A nanobody against an actinomycete peptidase inhibitor of family I36

The surface this nanobody covers is a patch of strands and adjoining loops, where aliphatic and aromatic side chains lie alongside glycines and a few charges. It belongs to a peptidase inhibitor of family I36, from Actinomycetes. Every structure and binding effect we discuss comes from computation, and none from measurement.

Here is the target: MSVMRKTLVMAAALAGVLVTAHPSSAAPAPVPARELAGSFHAYASTGFSGLDRWFSGNTGECKYVGDNWNDRIRSARTESATRVELWDNWNCTGGAIVIDRTGYGSIGAWVSAYRVAN

And here is the starting nanobody: QVQLVESGGGLVQAGGSLRLSCAASGSISSSFTLGWYRQAPGKQRELVAVIFSGRPPKYADSVEGRSTISSDNAKNTVYLQLSSLKPEDTAVYYCNALRTSTYTSAPTENYWGQGTQVTVSS

Modelled complex:
């Protein structure tokens, strides 16, 4: 059940630790990788094709897909053990389907929000 | 607890029509998303249609304009009308009832029927 392996990080400059404990002003932020986060791969065309984007979130957090992707996802999958709810309304109401590793290659372009499930 | 039983499949010629039925043995409340999915041999299960309570149905692109999902709450039954059938519509069709909860510890409820075979001859 432990899935800490997607994390590692790193955008940031890193000062070394010196003789005294001076905090680095640019320490890289660790990215949480645990079961508290997940992602899915969305596609603007059927069959997992066309313009694509990864969406991520914390488990249980309702997230809007954004104006550029609203009602445009035609296929989607997680490509992992993570499950994601795909919701009709931006506030995660109005009904949903759930995708997993293999997802669905034809959804019908009605998705407005998602929530990572566990 | 819900049990789902599909019926109405069979052999049909291309261009023909079928109406699939899904009888539920328990009450299907408005909190369930009801849907039809299909799986051809050797392929992944795919979405066909879903019906959300109080909202217009949603359809996969491959069946848009050739299918209609509906429900009859008095009969505890969900229907899928298929028309203009093509050989690529050949599959086992599954009924699904899904309820997810935003409220903490309530379990996700996900019920599947055993499926009904649709075979479309060319």
């Amino acid at each position: 059940m432990s899935v800490m392996r997607k994390t590692l990080v790193m955008a940031a400059a890193l000062a070394g630790v010196l003789v005294t404990a001076h905090p680095s002003s640019a320490a890289p932020a660790p990215v949480p990788a645990r079961e508290l986060a997940g992602s899915f791969h969305a596609y603007a065309s059927t069959g997992f094709s066309g313009l694509d984007r990864w969406f991520s979130g914390n488990t249980g957090e309702c997230k809007y897909v954004g104006d550029n992707w609203n009602d445009r996802i035609r296929s989607a999958r997680t490509e992992s053990a993570t499950r994601v709810e795909l919701w009709d309304n931006w506030n995660c109401t109005g009904g949903a389907i759930v995708i997993d590793r293999t997802g669905y290659g034809s959804i019908g372009a009605w998705v407005s929000a998602y929530r990572v499930a566990n | 607890q819900v049990q789902l039983v599909e019926s109405g499949g069979g052999l049909v010629q291309a261009g023909g029509s079928l109406r699939l039925s899904c009888a539920a043995s328990g009450s299907i409340s408005s909190s369930f998303t009801l849907g039809w999915y299909r799986q051809a041999p050797g392929k992944q299960r795919e979405l066909v249609a879903v019906i959300f309570s109080g909202r217009p149905p949603k359809y996969a692109d491959s069946v848009e304009g050739r299918s209609t999902i509906s429900s009859d709450n008095a009969k505890n039954t969900v229907y899928l009308q298929l028309s203009s059938l093509k050989p690529e519509d050949t599959a086992v069709y599954y009924c699904n009832a899904l309820r997810t909860s935003t409220y903490t510890s309530a379990p996700t409820e996900n019920y599947w029927g055993q499926g009904t075979q649709v075979t479309v001859s060319s």

We number sequentially along each chain, without an antibody numbering scheme. At the outset, the binder's CDR2 lies by the target's D88 and W110, its CDR3 reaches E85, I97 and V98, and its framework covers Y104. Each candidate is compared with the baseline, the best design so far. Mutations are always in the binder.

The binder bearing K58I is predicted to engage the target far less tightly than the baseline does. This CDR2 lysine forms a salt bridge with the target's D88 and rests against W110. Isoleucine is shorter and uncharged, so it plausibly cannot do the same work, though the candidate has no reliable docked structure to confirm that.

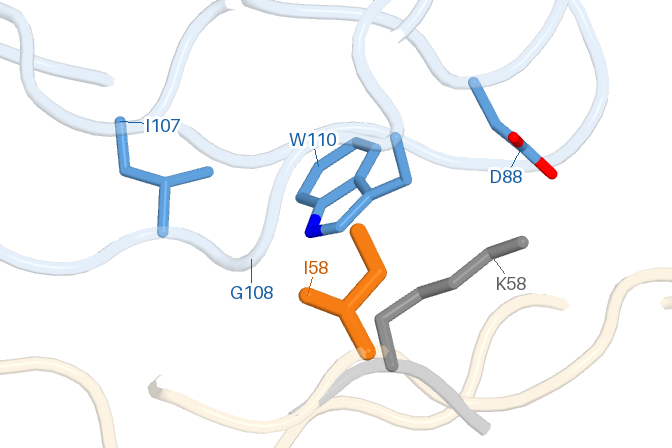
K58I laid onto the baseline's pose near the target's D88 and W110, with the old side chain gray, the new one orange and target residues blue. The close-ups each come from a single predicted structure, whose polar contacts are dashed; the description keeps to bonds found in a majority of the models.

With T33M, the binder is expected to hold the target much more loosely. The threonine, in CDR1, only grazes the target's G95 and A96. The methionine version cannot be placed with confidence; perhaps there is little room for a long side chain here.

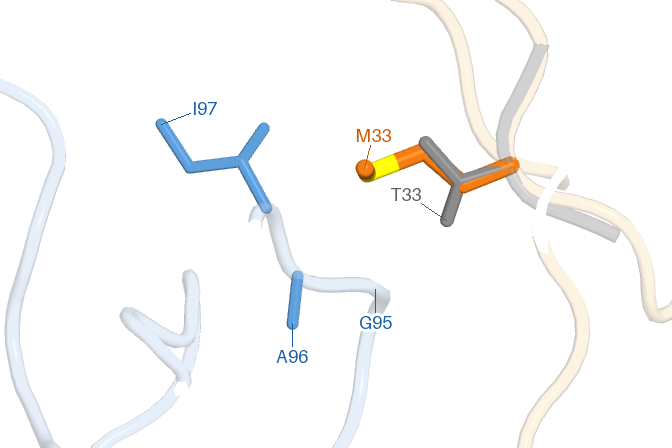
T33M laid onto the baseline's pose, beside the target's G95, A96 and I97.

Applied to the baseline, T102W disfavors binding in the model. The binder's T102, in CDR3, brushes the target's C92 and R115. Tryptophan presses against both, reaches C62 and hydrogen-bonds to the backbone of C92. These added contacts do not explain the decline.

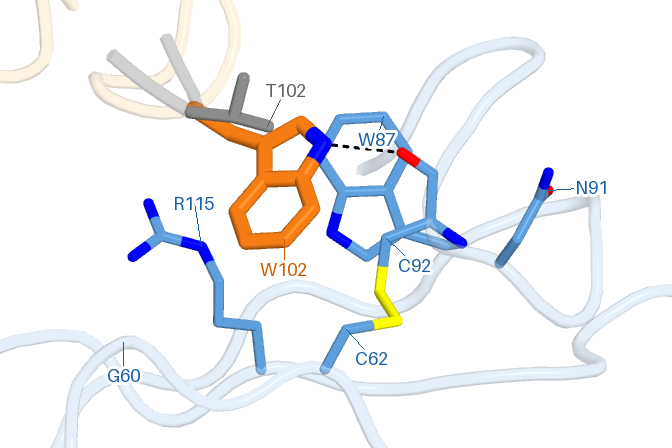
T102W with the target's C62, C92 and R115.

For the V50L variant, we'd expect binding to be stronger than the baseline's. This CDR2 valine hardly reaches the target's I97 and W110, whereas leucine, one carbon longer, sits against both. Elsewhere, the binder's R45 gains a hydrogen bond to the target's Y104, while binder residues F52 and R55 slip away from A96 and G94 respectively. The likely benefit is a better-filled hydrophobic gap. L50 joins the baseline.

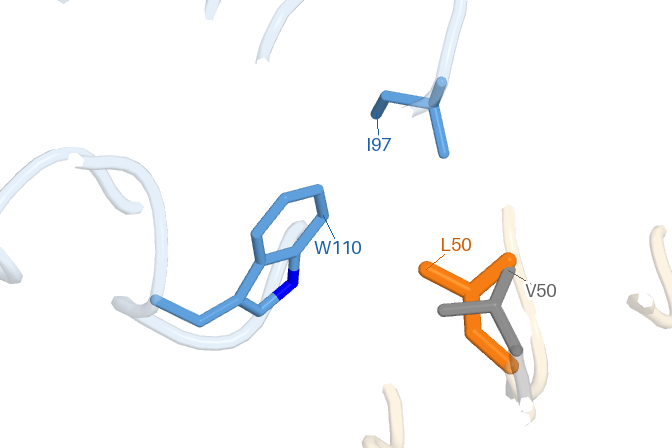
V50L with the target's I97 and W110.

What we model next is T100V, and it appears to leave binding essentially unaffected. In the baseline, this CDR3 threonine touches the target's W87, G95 and A96 and hydrogen-bonds to the backbone of G94. Valine, similar in shape but without the hydroxyl, lies against E85 and W87. That hydrogen bond seems dispensable, and we keep the threonine.

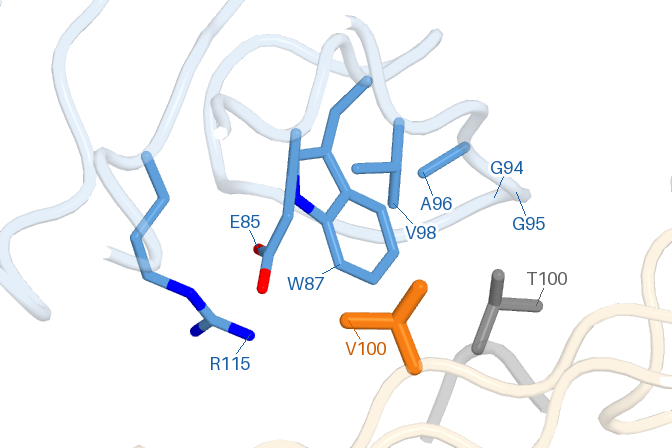
T100V among the target's E85, W87, G94, G95 and A96.

The binder bearing F52Q is predicted to engage the target far less tightly than the baseline. The CDR2 phenylalanine spreads over the target's D88, G95 and W110. With glutamine, no dependable arrangement of the complex emerges. A flexible polar chain is probably a poor substitute for a flat ring over exposed glycine backbone.

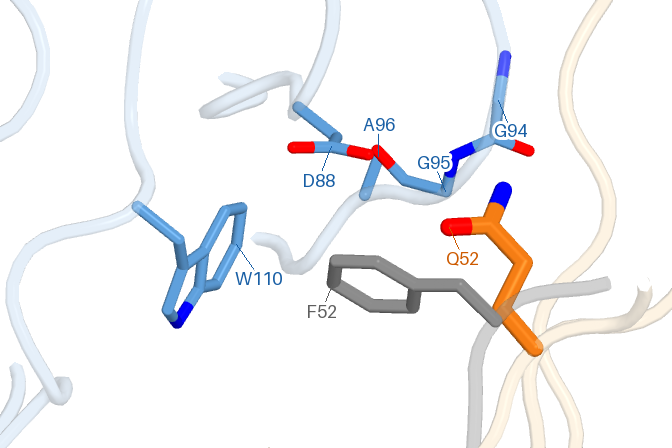
F52Q laid onto the baseline's pose, near the target's D88, G95 and W110.

With K58R, computed binding is much like the baseline's. By now the lysine rests on the target's W110 without a salt bridge. Arginine keeps that contact and pairs with D88, while the binder's F52 loses touch with W110. Either long, positive side chain seems to serve, and lysine stays.

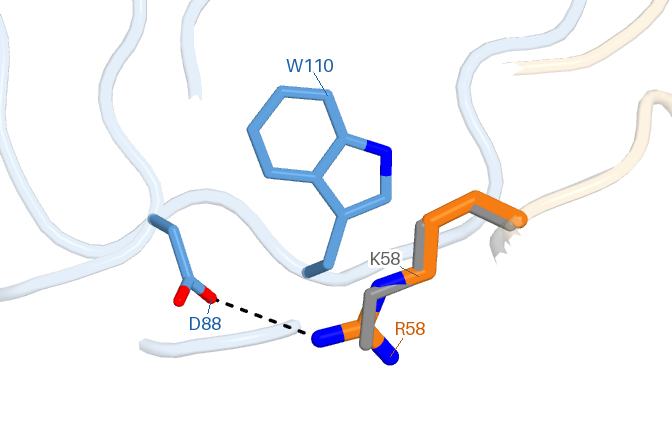
K58R with the target's D88 and W110.

Applied to the baseline, F52W favors predicted binding. Tryptophan retains the phenylalanine's contacts with the target's D88, G95 and W110, extends over G94 and adds a hydrogen bond to D88. The binder's T33 also settles against the target's G95 and A96. The indole presumably suits this spot because it combines a broad face with an NH donor. We carry W52 forward alongside L50.

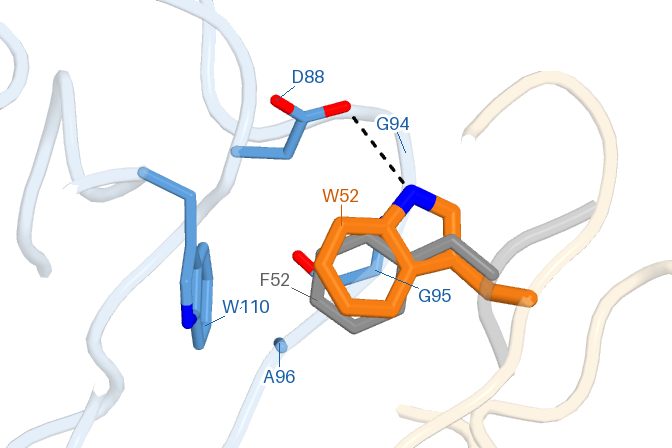
F52W with the target's D88, G94, G95 and W110.

For T33S, we'd expect much weaker binding than the baseline's. Threonine now fits against the target's G95 and A96 and hydrogen-bonds to the A96 backbone. Serine keeps that bond and the G95 contact, but no longer nestles against A96. The binder's W52 also loses its hydrogen bond to D88 and its contact with W110, although other contacts form. Threonine's methyl group may help seat this whole region.

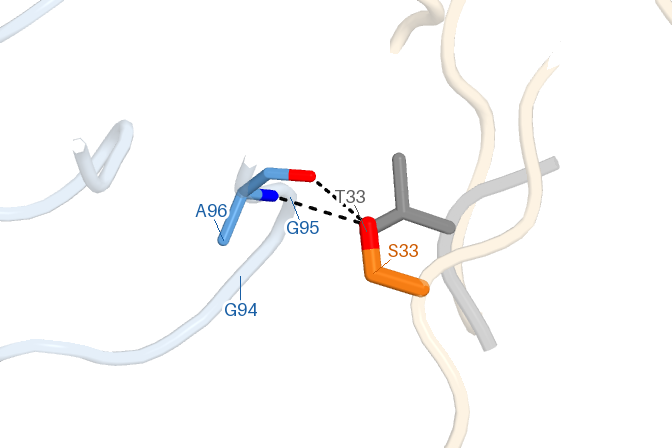
T33S with the target's G94, G95 and A96.

We model T100V again, now with W52 present, and it appears to make little difference to binding. Threonine and valine both lie against the target's E85 and W87, which suggests that the hydroxyl matters little. The baseline stands.

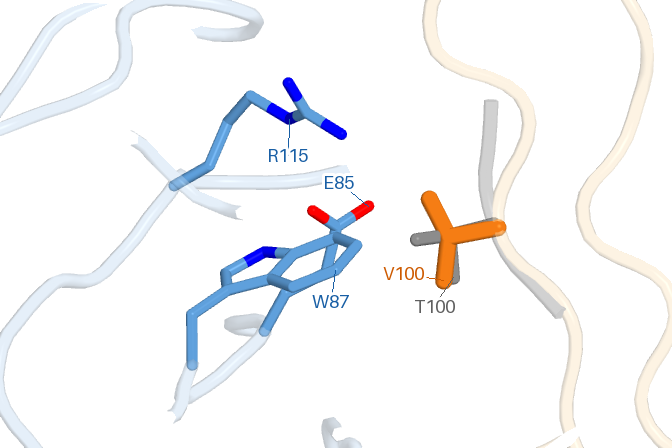
T100V in the W52 background, with the target's E85, W87 and R115.

The binder bearing R55Y is predicted to engage the target far less tightly than the baseline. This CDR2 arginine lies along the target's D88, forms a salt bridge with it and hydrogen-bonds to N89. Tyrosine preserves only the bond to N89, and the binder's W52 loses its hydrogen bond to D88 too. New framework contacts evidently do not compensate, so the charge pairing looks important.

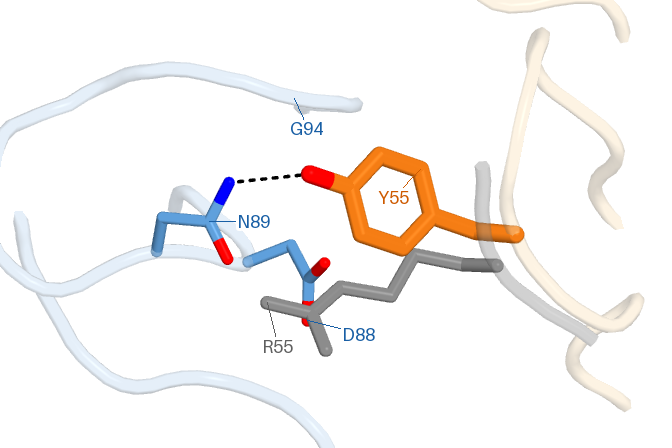
R55Y with the target's D88, N89 and G94, the earlier binder laid onto the new pose.

With T33A, the binder is expected to hold the target much more loosely. Alanine lacks both the hydroxyl and the branching methyl that threonine brings to the target's G95 and A96. No trustworthy complex results, so a loss of fit there is our inference.

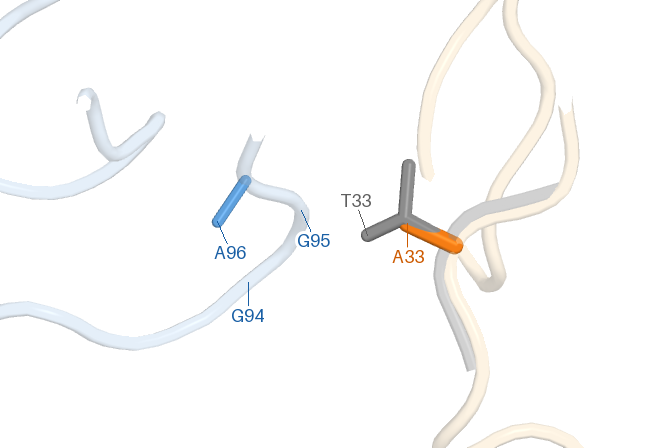
T33A laid onto the baseline's pose, beside the target's G94, G95 and A96.

Applied to the baseline, K58T strongly disfavors binding in the model. Lysine lies against the target's W110, and the threonine candidate's placement is uncertain. Like isoleucine, threonine is short, uncharged and branched near the backbone. Since arginine is tolerated, reach, positive charge or both probably matter.

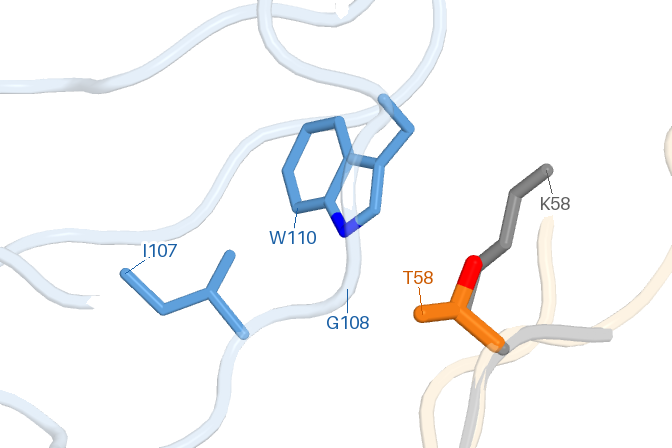
K58T laid onto the baseline's pose, near the target's I107, G108 and W110.

For T33L, we'd expect binding to be far weaker than the baseline's. Leucine replaces the threonine's snug, hydrogen-bonded fit at the target's G95 and A96 with nonpolar bulk, and the model finds no convincing way to dock it. With larger and smaller replacements both faring poorly, this site seems to need threonine's particular shape.

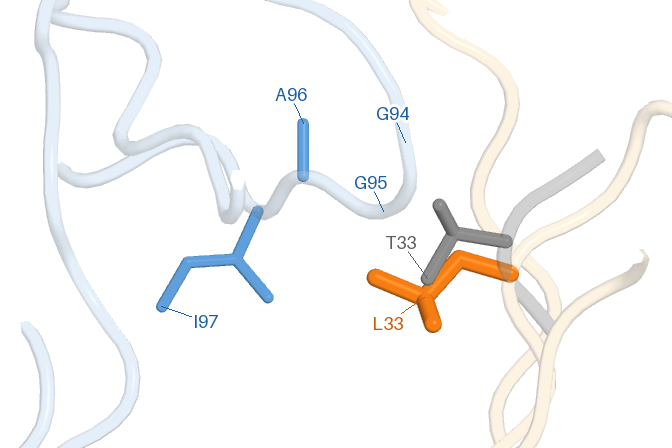
T33L with the target's G94, G95, A96 and I97.

Modeled next is L50I, which appears to leave binding about where it is. Isoleucine keeps the leucine's contacts with the target's I97 and W110 and adds A96. Meanwhile the binder's W52 lets go of D88, and its L47 gains I97 and I107. These shifts may offset one another, and leucine remains.

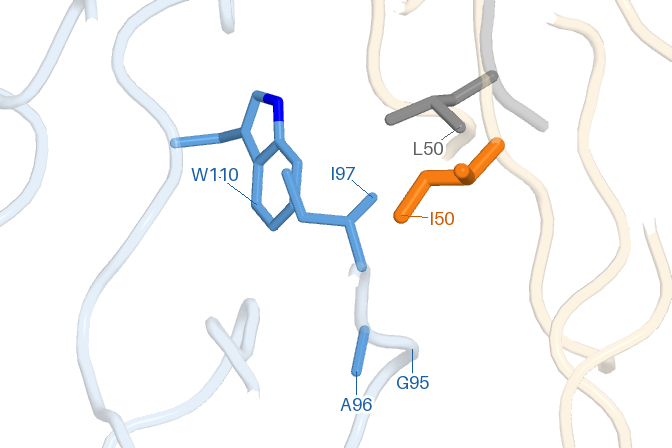
L50I with the target's A96, I97 and W110.

The binder bearing T100S is predicted to engage the target about as tightly as the baseline. Threonine rests on the target's E85 and W87; serine stays on W87 and hydrogen-bonds to E85 and R115. The new bonds bring no clear gain, perhaps because water serves those charged groups equally well. Threonine stays.

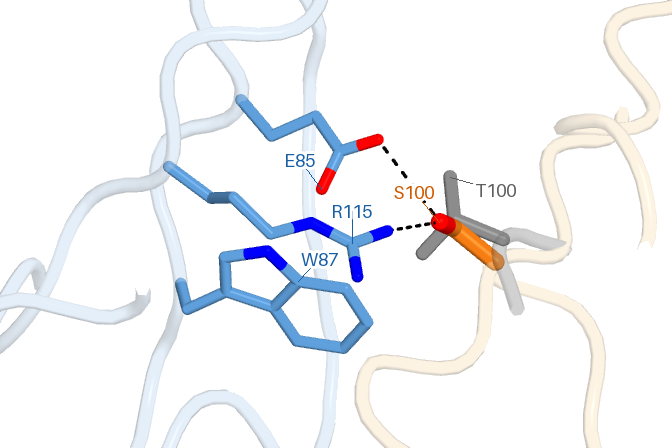
T100S with the target's E85, W87 and R115.

The best design overall carries V50L and F52W. It has a confidently modeled interface, and its predicted binding is far better than the starting nanobody's.

Its sequence is: QVQLVESGGGLVQAGGSLRLSCAASGSISSSFTLGWYRQAPGKQRELVALIWSGRPPKYADSVEGRSTISSDNAKNTVYLQLSSLKPEDTAVYYCNALRTSTYTSAPTENYWGQGTQVTVSS

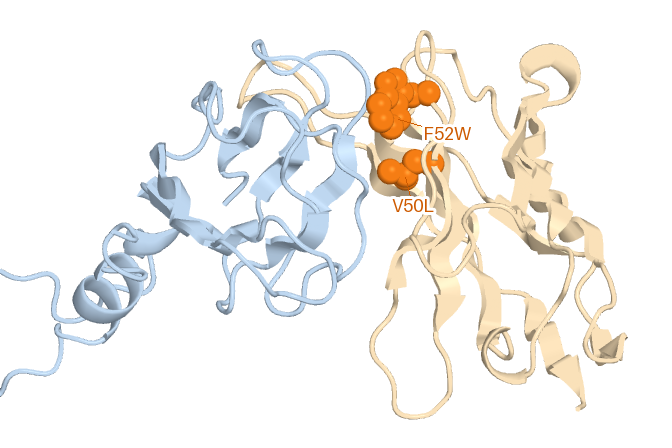
The final complex, with the target pale blue, the binder pale orange and the changed side chains, L50 and W52, as orange spheres.

So what does this target want? The predictions favor a close fit from CDR2: leucine or isoleucine at binder position 50, against the target's I97 and W110, and tryptophan at 52, covering G94 and G95 and hydrogen-bonding to D88. They favor arginine at 55 to pair with D88, and lysine or arginine at 58 to reach W110. In CDR1, they favor threonine at 33, against G95 and A96.

Binder position 100 is more forgiving, accepting threonine, valine or serine. The binder's L98 covers the target's A96 through V98, and its Y37 and L47 cover Y104, but these positions remain untested.

The predictions argue against resizing the side chain at binder position 33, replacing the ring at 52 with glutamine, trading the arginine at 55 for tyrosine, putting short uncharged residues at 58, or placing tryptophan at 102. Extra contacts alone do not ensure tighter predicted binding; the gains here come from slightly larger side chains that build on a fit already present.